# Sequence changes at the interface of a nanobody and an FkbM methyltransferase domain

The target is a methyltransferase FkbM domain-containing protein from the Parcubacteria group.

Target sequence: MLRNLNFEGHKITFEERDEVDRSVAAEIFKFREYRAAEPVIKSAKTIIDVGAHVGLFSLYCLALNPAVKVIALEPEPNNFARLTGTLALNSVTSVRATPLALAAKTGQARLLLAPDSHNHHLVPKDDPGEGISVKTASLSGLRKQEKLGPIDLIKMDIEGGEYEVVASWTPTDFASVKNIILEYHDTVKNGRKILEKIFRENGFGVQTFPNKFCRRLGFIWANNKRK

Starting nanobody (VHH), numbered sequentially along the chain: QVKLQESGGGLVQPGGSLRLSCASSVPISSFVLIGWYRQAPGKQRELVAGIINGIRKIYADSVKGRFTISRDDAKNTVFLQMNSLTTEDTAVYYCNAFTLRRGRIIAYWGQGTQVTVSS

The two are predicted to dock like this:
């Protein structure tokens, strides 16, 4: 089903295939779950959309700032096809879509396929679940590959992979990023407090926005205090 | 490098039918999106119908059930069958396609073909 909505004076068009697509669109455009990042988005030069899925966050950024450069990472081939289709439906030529997962290491990893396409996540090579091989990049690898200077915002929603990714960052990696908005997915092993501690130890101010209905989910807003 | 050529427009009475064709210089499977936009006098260009990633057919609400998009891969051609036409369908119809090159979407447009629905 082809859906249209108006956001900040812009018409946004996307394909709604199921209830999840409707819910994600509402979360971004109606409920504005990324609202904490909006002042940064409006003035950003470079944004990385990690876990871009079907591209709605990237469109949200462009509606707020038509001049922003967005690099959208989506490793899963079907989601990547949807991402590029969404960009085409909106005649967006300024986003660089990359079939790549942000990870601790540059290389290859196995992506476990979930029934809900939002819930795909990286797993160890020997995991028995159904999965595919995908290309990965570390943050430093991505910065080199894309020849990036300072990154104004990273949006990260990678279904539990965020802990290992952030824990892998070097001091140079942290210094290259001004702001991060991250959806955390707490598990028995990994909690949001681990992420908060890592960010604070690396010079970031941290605000946390727990989900009202699920305490294991929420957002971290981290801003680099270093100048 | 990508060229799109429309044909099949013309004058038709309300309730009538027309079939538009868009011949592509490259295979249809190479497009992220290929389809039809239209622009009526004094209005903005709007998407009418398209084929996303060679598989999924999409339609604007205003034409759903009346228009059908299809393809002939051997001829690298996309068709728009337009049935039950009304005066609201009067517009220049453009073939439009998008490719992906180095992570970016690139747009191509045909020259347009006039469709006029009048009693």
């Amino acid at each position: 089903m082809l859906r249209n909505l108006n956001f900040e004076g812009h018409k946004i068009t996307f394909e709604e295939r199921d209830e999840v697509d409707r819910s994600v669109a509402a979360e971004i455009f109606k409920f504005r779950e990324y609202r904490a990042a909006e002042p940064v988005i409006k003035s950003a030069k470079t944004i990385i959309d990690v876990g871009a899925h079907v591209g709605l966050f990237s469109l949200y950024c462009l509606a707020l700032n038509p001049a922003v450069k967005v690099i959208a990472l989506e490793p899963e081939p079907n989601n990547f096809a949807r991402l590029t289709g969404t960009l085409a439906l909106n005649s967006v030529t300024s986003v660089r879509a990359t079939p790549l997962a942000l990870a601790a290491k540059t290389g290859q990893a196995r992506l476990l396929l979930a029934p809900d396409s939002h819930n795909h996540h990286l797993v160890p090579k020997d995991d028995p679940g159904e999965g595919i091989s995908v290309k990965t990049a570390s943050l430093s690898g991505l910065r080199k590959q894309e020849k990036l200077g300072p990154i104004d915002l990273i949006k990260m929603d990678i279904e539990g992979g965020e802990y290992e990714v952030v824990a892998s960052w070097t001091p140079t990696d942290f210094a290259s990023v001004k702001n991060i908005i991250l959806e955390y997915h707490d598990t028995v092993k990994n909690g949001r407090k681990i992420l908060e501690k890592i960010f604070r130890e690396n010079g970031f101010g941290v605000q946390t926005f727990p989900n009202k209905f699920c305490r294991r989910l929420g957002f971290i807003w981290a801003n680099n205090k270093r100048k | 490098q990508v060229k799109l050529q429309e044909s099949g427009g013309g004058l038709v009475q309300p309730g009538g039918s027309l079939r538009l064709s868009c011949a592509s210089s490259v295979p249809i499977s190479s497009f992220v999106l290929i389809g039809w936009y239209r622009q009526a006098p004094g209005k903005q260009r709007e998407l009418v119908a398209g084929i996303i990633n060679g598989i999924r057919k999409i339609y604007a609400d205003s034409v759903k059930g009346r228009f059908t998009i299809s393809r002939d891969d051997a001829k690298n051609t996309v068709f728009l069958q337009m049935n039950s036409l009304t005066t609201e369908d009067t517009a220049v119809y453009y073939c439009n396609a998008f490719t992906l090159r180095r992570g970016r979407i690139i747009a191509y447009w045909g020259q347009g073909t006039q469709v006029t629905v009048s009693s």

All structures, and the effect of every sequence change, are computed predictions rather than measurements.

1. The first variant carries I105L in CDR3, where the binder's Ile105 rests against target residues Thr84, Leu87 and Ala88. Binding after this mutation is predicted to improve, and the variant becomes the parent sequence. Leu105 keeps the contacts with target Leu87 and Ala88 and exchanges Thr84 for the loop residue Thr93. Since the two side chains are equal in size, leucine's later branch point probably fits better where the target's helix meets this loop.

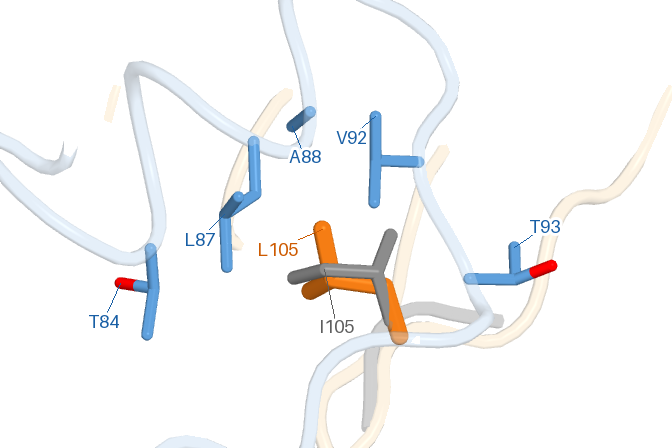
I105L beside target Thr84, Leu87, Ala88, Val92 and Thr93, with the old side chain in gray, the new one in orange and target residues in blue. Here and below, any dashes link polar atoms that lie close in one sampled model; a bond that most other predictions lack is treated as absent in the text.

2. A107L enlarges a CDR3 alanine that only grazes target Thr93. Adding it to the binder is expected to weaken binding, so the parent sequence stands. Leu107 makes the same marginal contact. The extra hydrophobic bulk appears to gain nothing, although the contacts do not explain why it costs something.

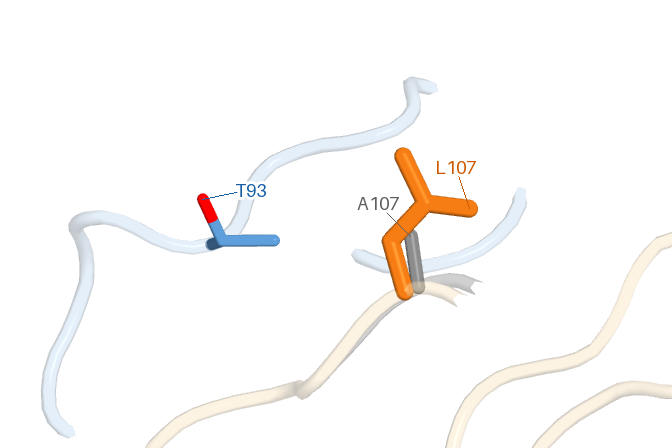
A107L beside target Thr93.

3. L100I+R102N alters two CDR3 residues: Leu100, which lies against target Phe80 and Thr84, and Arg102, whose backbone hydrogen-bonds to target Arg96. Set against the parent sequence, the variant is indistinguishable in predicted binding and is not kept. Ile100 touches only Thr84 on the target, while Asn102 preserves the hydrogen bond, presumably because a main-chain interaction asks little of the side chain.

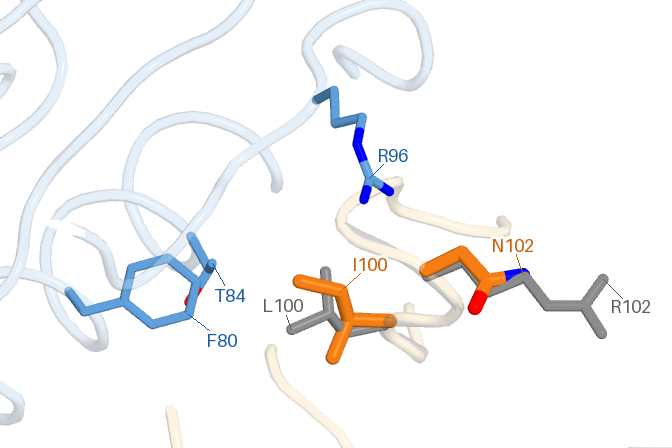
L100I+R102N with target Phe80, Thr84 and Arg96.

4. I58K+F98Q replaces Ile58 in CDR2, which contacts target Leu2, and Phe98 in CDR3, which covers target Ala88 and Ser91. The pair pushes modelled binding sharply downward and is discarded. The binder can no longer be placed reliably on the target, so no new contacts can be described. Exchanging two hydrophobic side chains for polar ones plausibly removes favorable burial, but their effects cannot be separated.

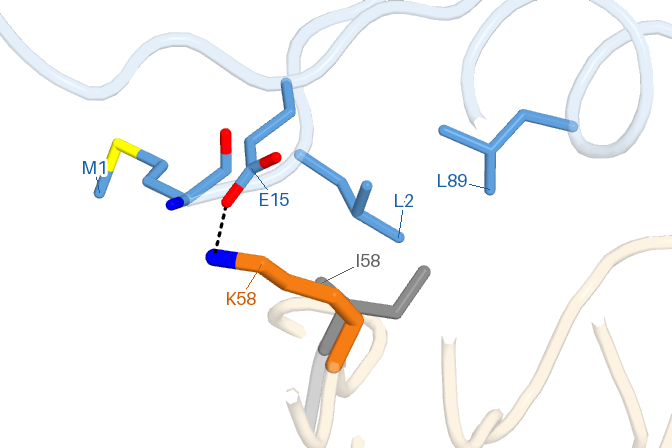
I58K with target Met1, Leu2, Glu15 and Leu89.

5. R104K changes a CDR3 arginine that lies against target Arg96, bringing two positive charges close together. Predicted affinity stays about the same, and the parent sequence is retained. Lys104 still leans on that target arginine, without the close approach of charges. Lysine is also long and cationic, which may be why the exchange matters little.

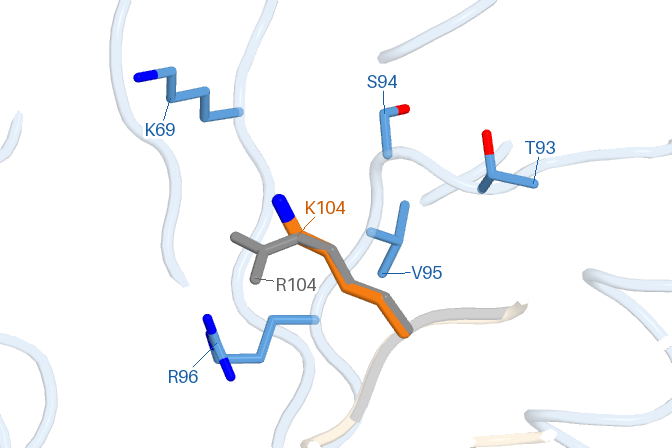
R104K with target Lys69, Thr93, Ser94, Val95 and Arg96.

6. N53F+R104Y puts aromatic rings in place of CDR2 Asn53, which hydrogen-bonds to the backbone of target Ala81, and CDR3 Arg104, the neighbor of target Arg96. Binding after these mutations is predicted to be essentially unchanged, and neither is carried forward. Phe53 trades the hydrogen bond for nonpolar contact with target Ala81, while Tyr104 spreads over target Ser94, Val95 and Arg96 without charge repulsion. Both mutations may be neutral, or a gain at one site may offset a loss at the other.

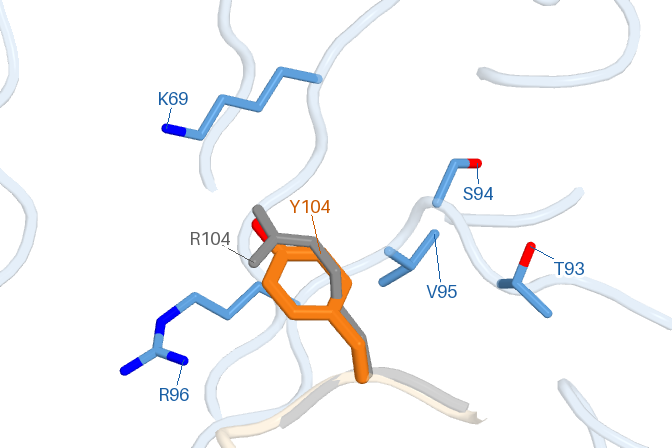
R104Y with target Lys69, Thr93, Ser94, Val95 and Arg96.

7. F98V+L105T shrinks two CDR3 residues: Phe98, over target Ala88 and Ser91, and Leu105, against target Leu87, Ala88 and Thr93. Adding the pair is expected to make binding much weaker, and it is rejected. Val98 reaches only target Ala88, and Thr105 gives up leucine's packing for a hydrogen bond to the backbone of target Val92. That polar bond seems a poor substitute for the hydrophobic surface lost across both positions.

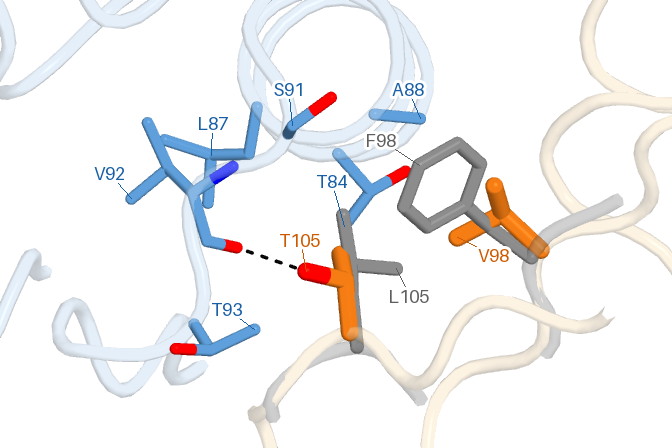
F98V+L105T with target Thr84, Leu87, Ala88, Ser91, Val92 and Thr93.

8. Y59I replaces a CDR2 tyrosine that just brushes target Leu2. Compared with the parent sequence, the variant is equivalent in computed binding and is not adopted. Ile59 is just as peripheral, suggesting that the aromatic ring contributes little to the interface.

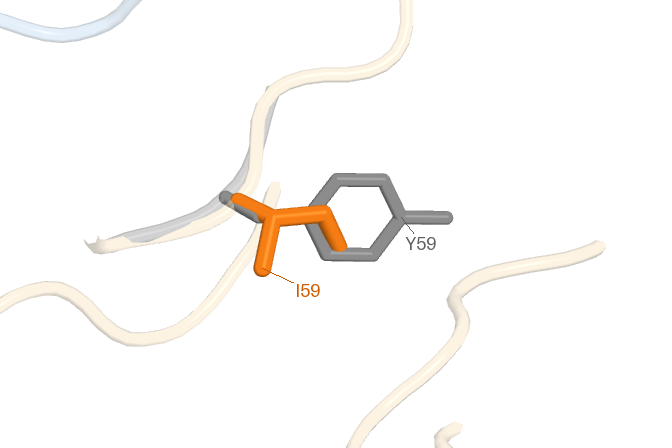
Y59I, with no target residue near enough to be drawn.

9. F98L+R102L substitutes leucine for the binder's Phe98, which sits on target Ala88 and Ser91, and Arg102, which bonds through its backbone to target Arg96. Together they drive predicted binding far downward, leaving the parent sequence in place. Leu102 keeps the backbone bond, but Leu98 loses target Ser91, and Leu33 in CDR1 parts from target Leu89. Loss of the ring at position 98 is the likelier cause, as variants 4 and 7 share it, although none of them tests that loss alone.

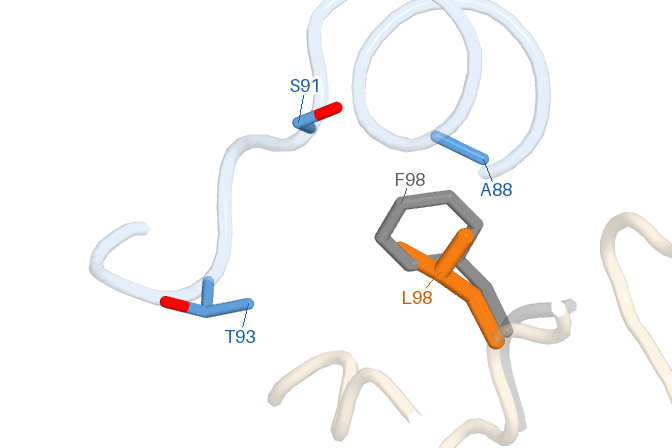
F98L with target Ala88, Ser91 and Thr93.

10. N53Y+R56H modifies CDR2, where Asn53 bonds to the backbone of target Ala81, and Arg56 forms a salt bridge with target Glu15 while lying against the like-charged target Arg17. Predicted affinity goes down, and the variant is dropped. Tyr53 contacts target Ala81 and hydrogen-bonds to target Thr84, while His56 touches and hydrogen-bonds to target Glu15. The salt bridge is gone, and the binder's Ile52 loses contact with target Leu89. The combination may seat CDR2 less well, but neither mutation can be blamed individually.

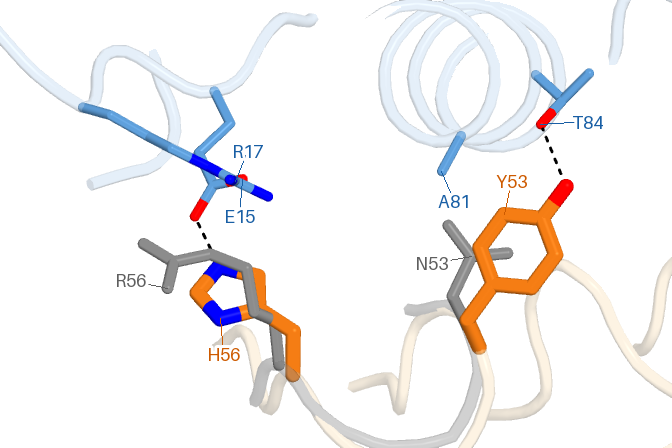
N53Y+R56H with target Glu15, Arg17, Ala81 and Thr84.

11. Y59L+L105I changes the binder's Tyr59, at the fringe of target Leu2, and restores isoleucine in place of Leu105, which contacts target Leu87, Ala88 and Thr93. Binding is predicted to be reduced, so the parent sequence is kept. Leu59 has no consistent partner, whereas Ile105 touches target Thr84, Leu87, Ala88 and Thr93. Read alongside variants 1 and 8, this points to the reversion, and suggests that shape at position 105 matters more than how widely the side chain reaches.

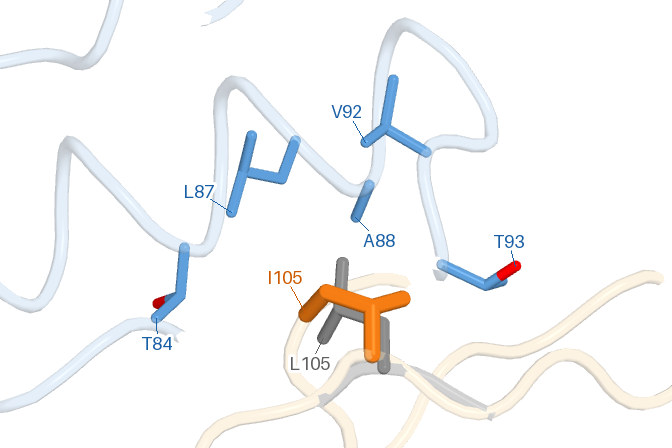
L105I with target Thr84, Leu87, Ala88, Val92 and Thr93.

12. L105F+I106Q enlarges the same CDR3 leucine, set among target Leu87, Ala88 and Thr93, and replaces the adjacent Ile106, which has no lasting target contact. Adding these mutations is expected to weaken binding greatly, and they are not retained. Phe105 meets target Thr84, Leu87 and Thr93 but leaves Ala88, and Gln106 remains unengaged. Elsewhere, the binder's Phe98 gains target Thr93 and its Arg104 loses its packing against target Arg96. The larger ring may displace CDR3, though Gln106 could also disturb the loop's conformation.

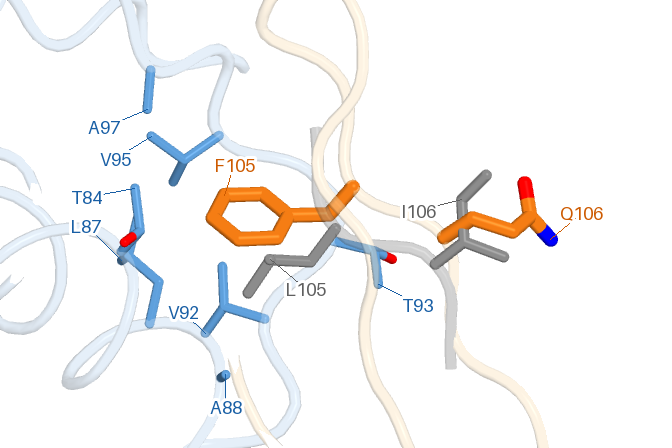
L105F+I106Q with target Thr84, Leu87, Ala88, Val92, Thr93, Val95 and Ala97.

13. R56Y+R102E removes two binder arginines: Arg56, paired with target Glu15 and close to target Arg17, and Arg102, whose backbone bonds to target Arg96. Set against the parent sequence, the variant shows comparable predicted binding and does not replace it. Tyr56 rests on target Arg17 alone, and Glu102 keeps the backbone bond despite the reversed charge. The salt bridge thus appears dispensable here, perhaps because repulsion from target Arg17 disappears with it, or because Glu102 compensates.

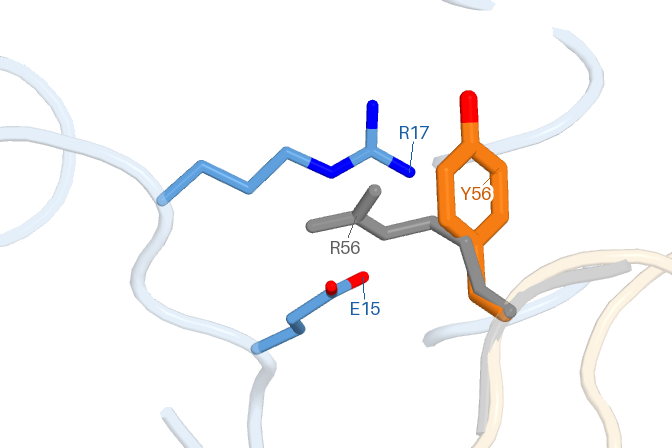
R56Y with target Glu15 and Arg17.

14. F98Y adds a hydroxyl to the CDR3 ring that covers target Ala88 and Ser91. It moves modelled binding in neither direction to any real extent, and the parent sequence keeps Phe98. Tyr98 maintains both contacts and adds a hydrogen bond to target Ser91. The ring probably supplies what matters, while the new bond may only repay the cost of removing water from the hydroxyl groups.

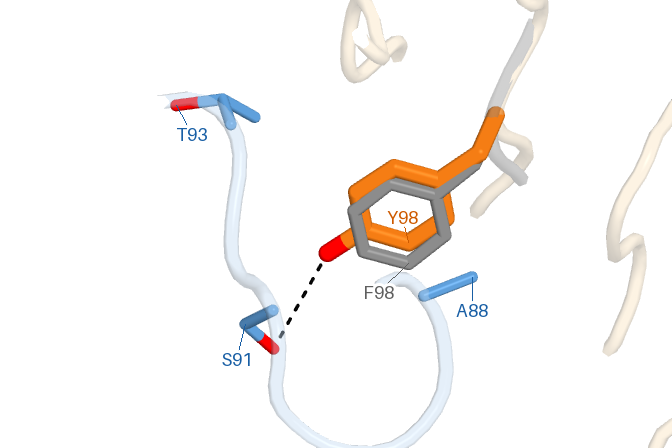
F98Y with target Ala88, Ser91 and Thr93.

15. L100Y+R104Y introduces tyrosines in CDR3 at Leu100, which contacts target Phe80 and Thr84, and at Arg104, which lies against target Arg96. Predicted affinity goes up, and the variant becomes the parent sequence. Tyr100 keeps both helix contacts and extends to target Ala97, touching it and hydrogen-bonding to its backbone. Tyr104 covers target Ser94, Val95 and Arg96 without a competing positive charge, and the binder's Leu105 now also reaches target Thr84. Because R104Y brings no net gain in variant 6, the bridge that Tyr100 forms between helix and strand is the more plausible cause, but neither mutation is tested alone.

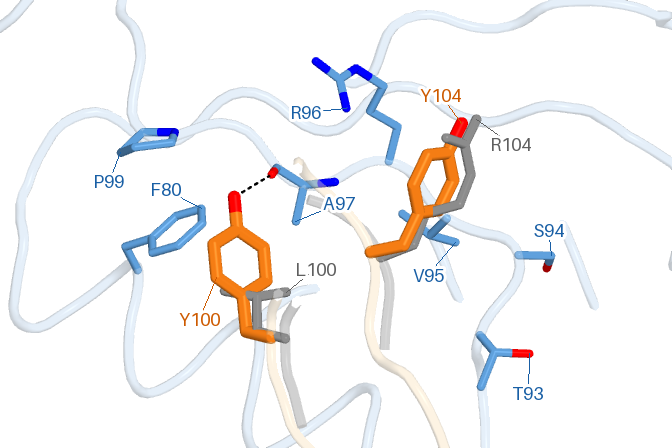
L100Y+R104Y with target Phe80, Thr93, Ser94, Val95, Arg96, Ala97 and Pro99.

The best design overall carries L100Y+R104Y+I105L, all in CDR3. It is predicted to bind far better than the starting nanobody, and its interface is modelled with confidence.

Final sequence: QVKLQESGGGLVQPGGSLRLSCASSVPISSFVLIGWYRQAPGKQRELVAGIINGIRKIYADSVKGRFTISRDDAKNTVFLQMNSLTTEDTAVYYCNAFTYRRGYLIAYWGQGTQVTVSS

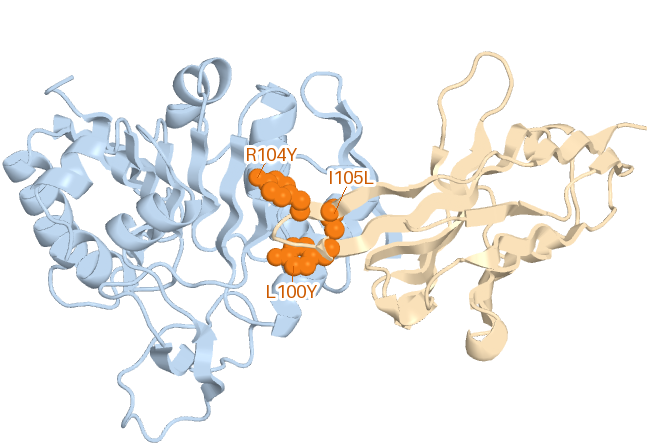
The whole final complex, with the target in pale blue, the binder in pale orange and the side chains changed by L100Y+R104Y+I105L as orange spheres.

The predictions favor a binder whose CDR3 covers the target's helical surface from Phe80 to Leu89, along with the loop and strand that follow through Ala97. On the binder, they favor an aromatic ring at position 98, either phenylalanine or tyrosine, and leucine over isoleucine at 105. Tyrosines at 100 and 104 are favored as a pair, the first spanning helix and strand and the second offering an uncharged face to target Arg96. Binder residues 102 and 103 hold the strand through backbone hydrogen bonds, and the bond from 102 survives every side chain tried. Val32 and Leu33 in CDR1 and Ile52 and Asn53 in CDR2 complete the contact with the helix, while the salt bridge from binder Arg56 to target Glu15 appears replaceable.

The predictions disfavor leucine at binder position 107. With the caution that the evidence comes from paired mutations, they also argue against non-aromatic residues at 98, threonine or phenylalanine at 105, and the combination N53Y+R56H. Overall, they favor preserving closely fitted hydrophobic contact around target Ala88 over trading it for an additional hydrogen bond.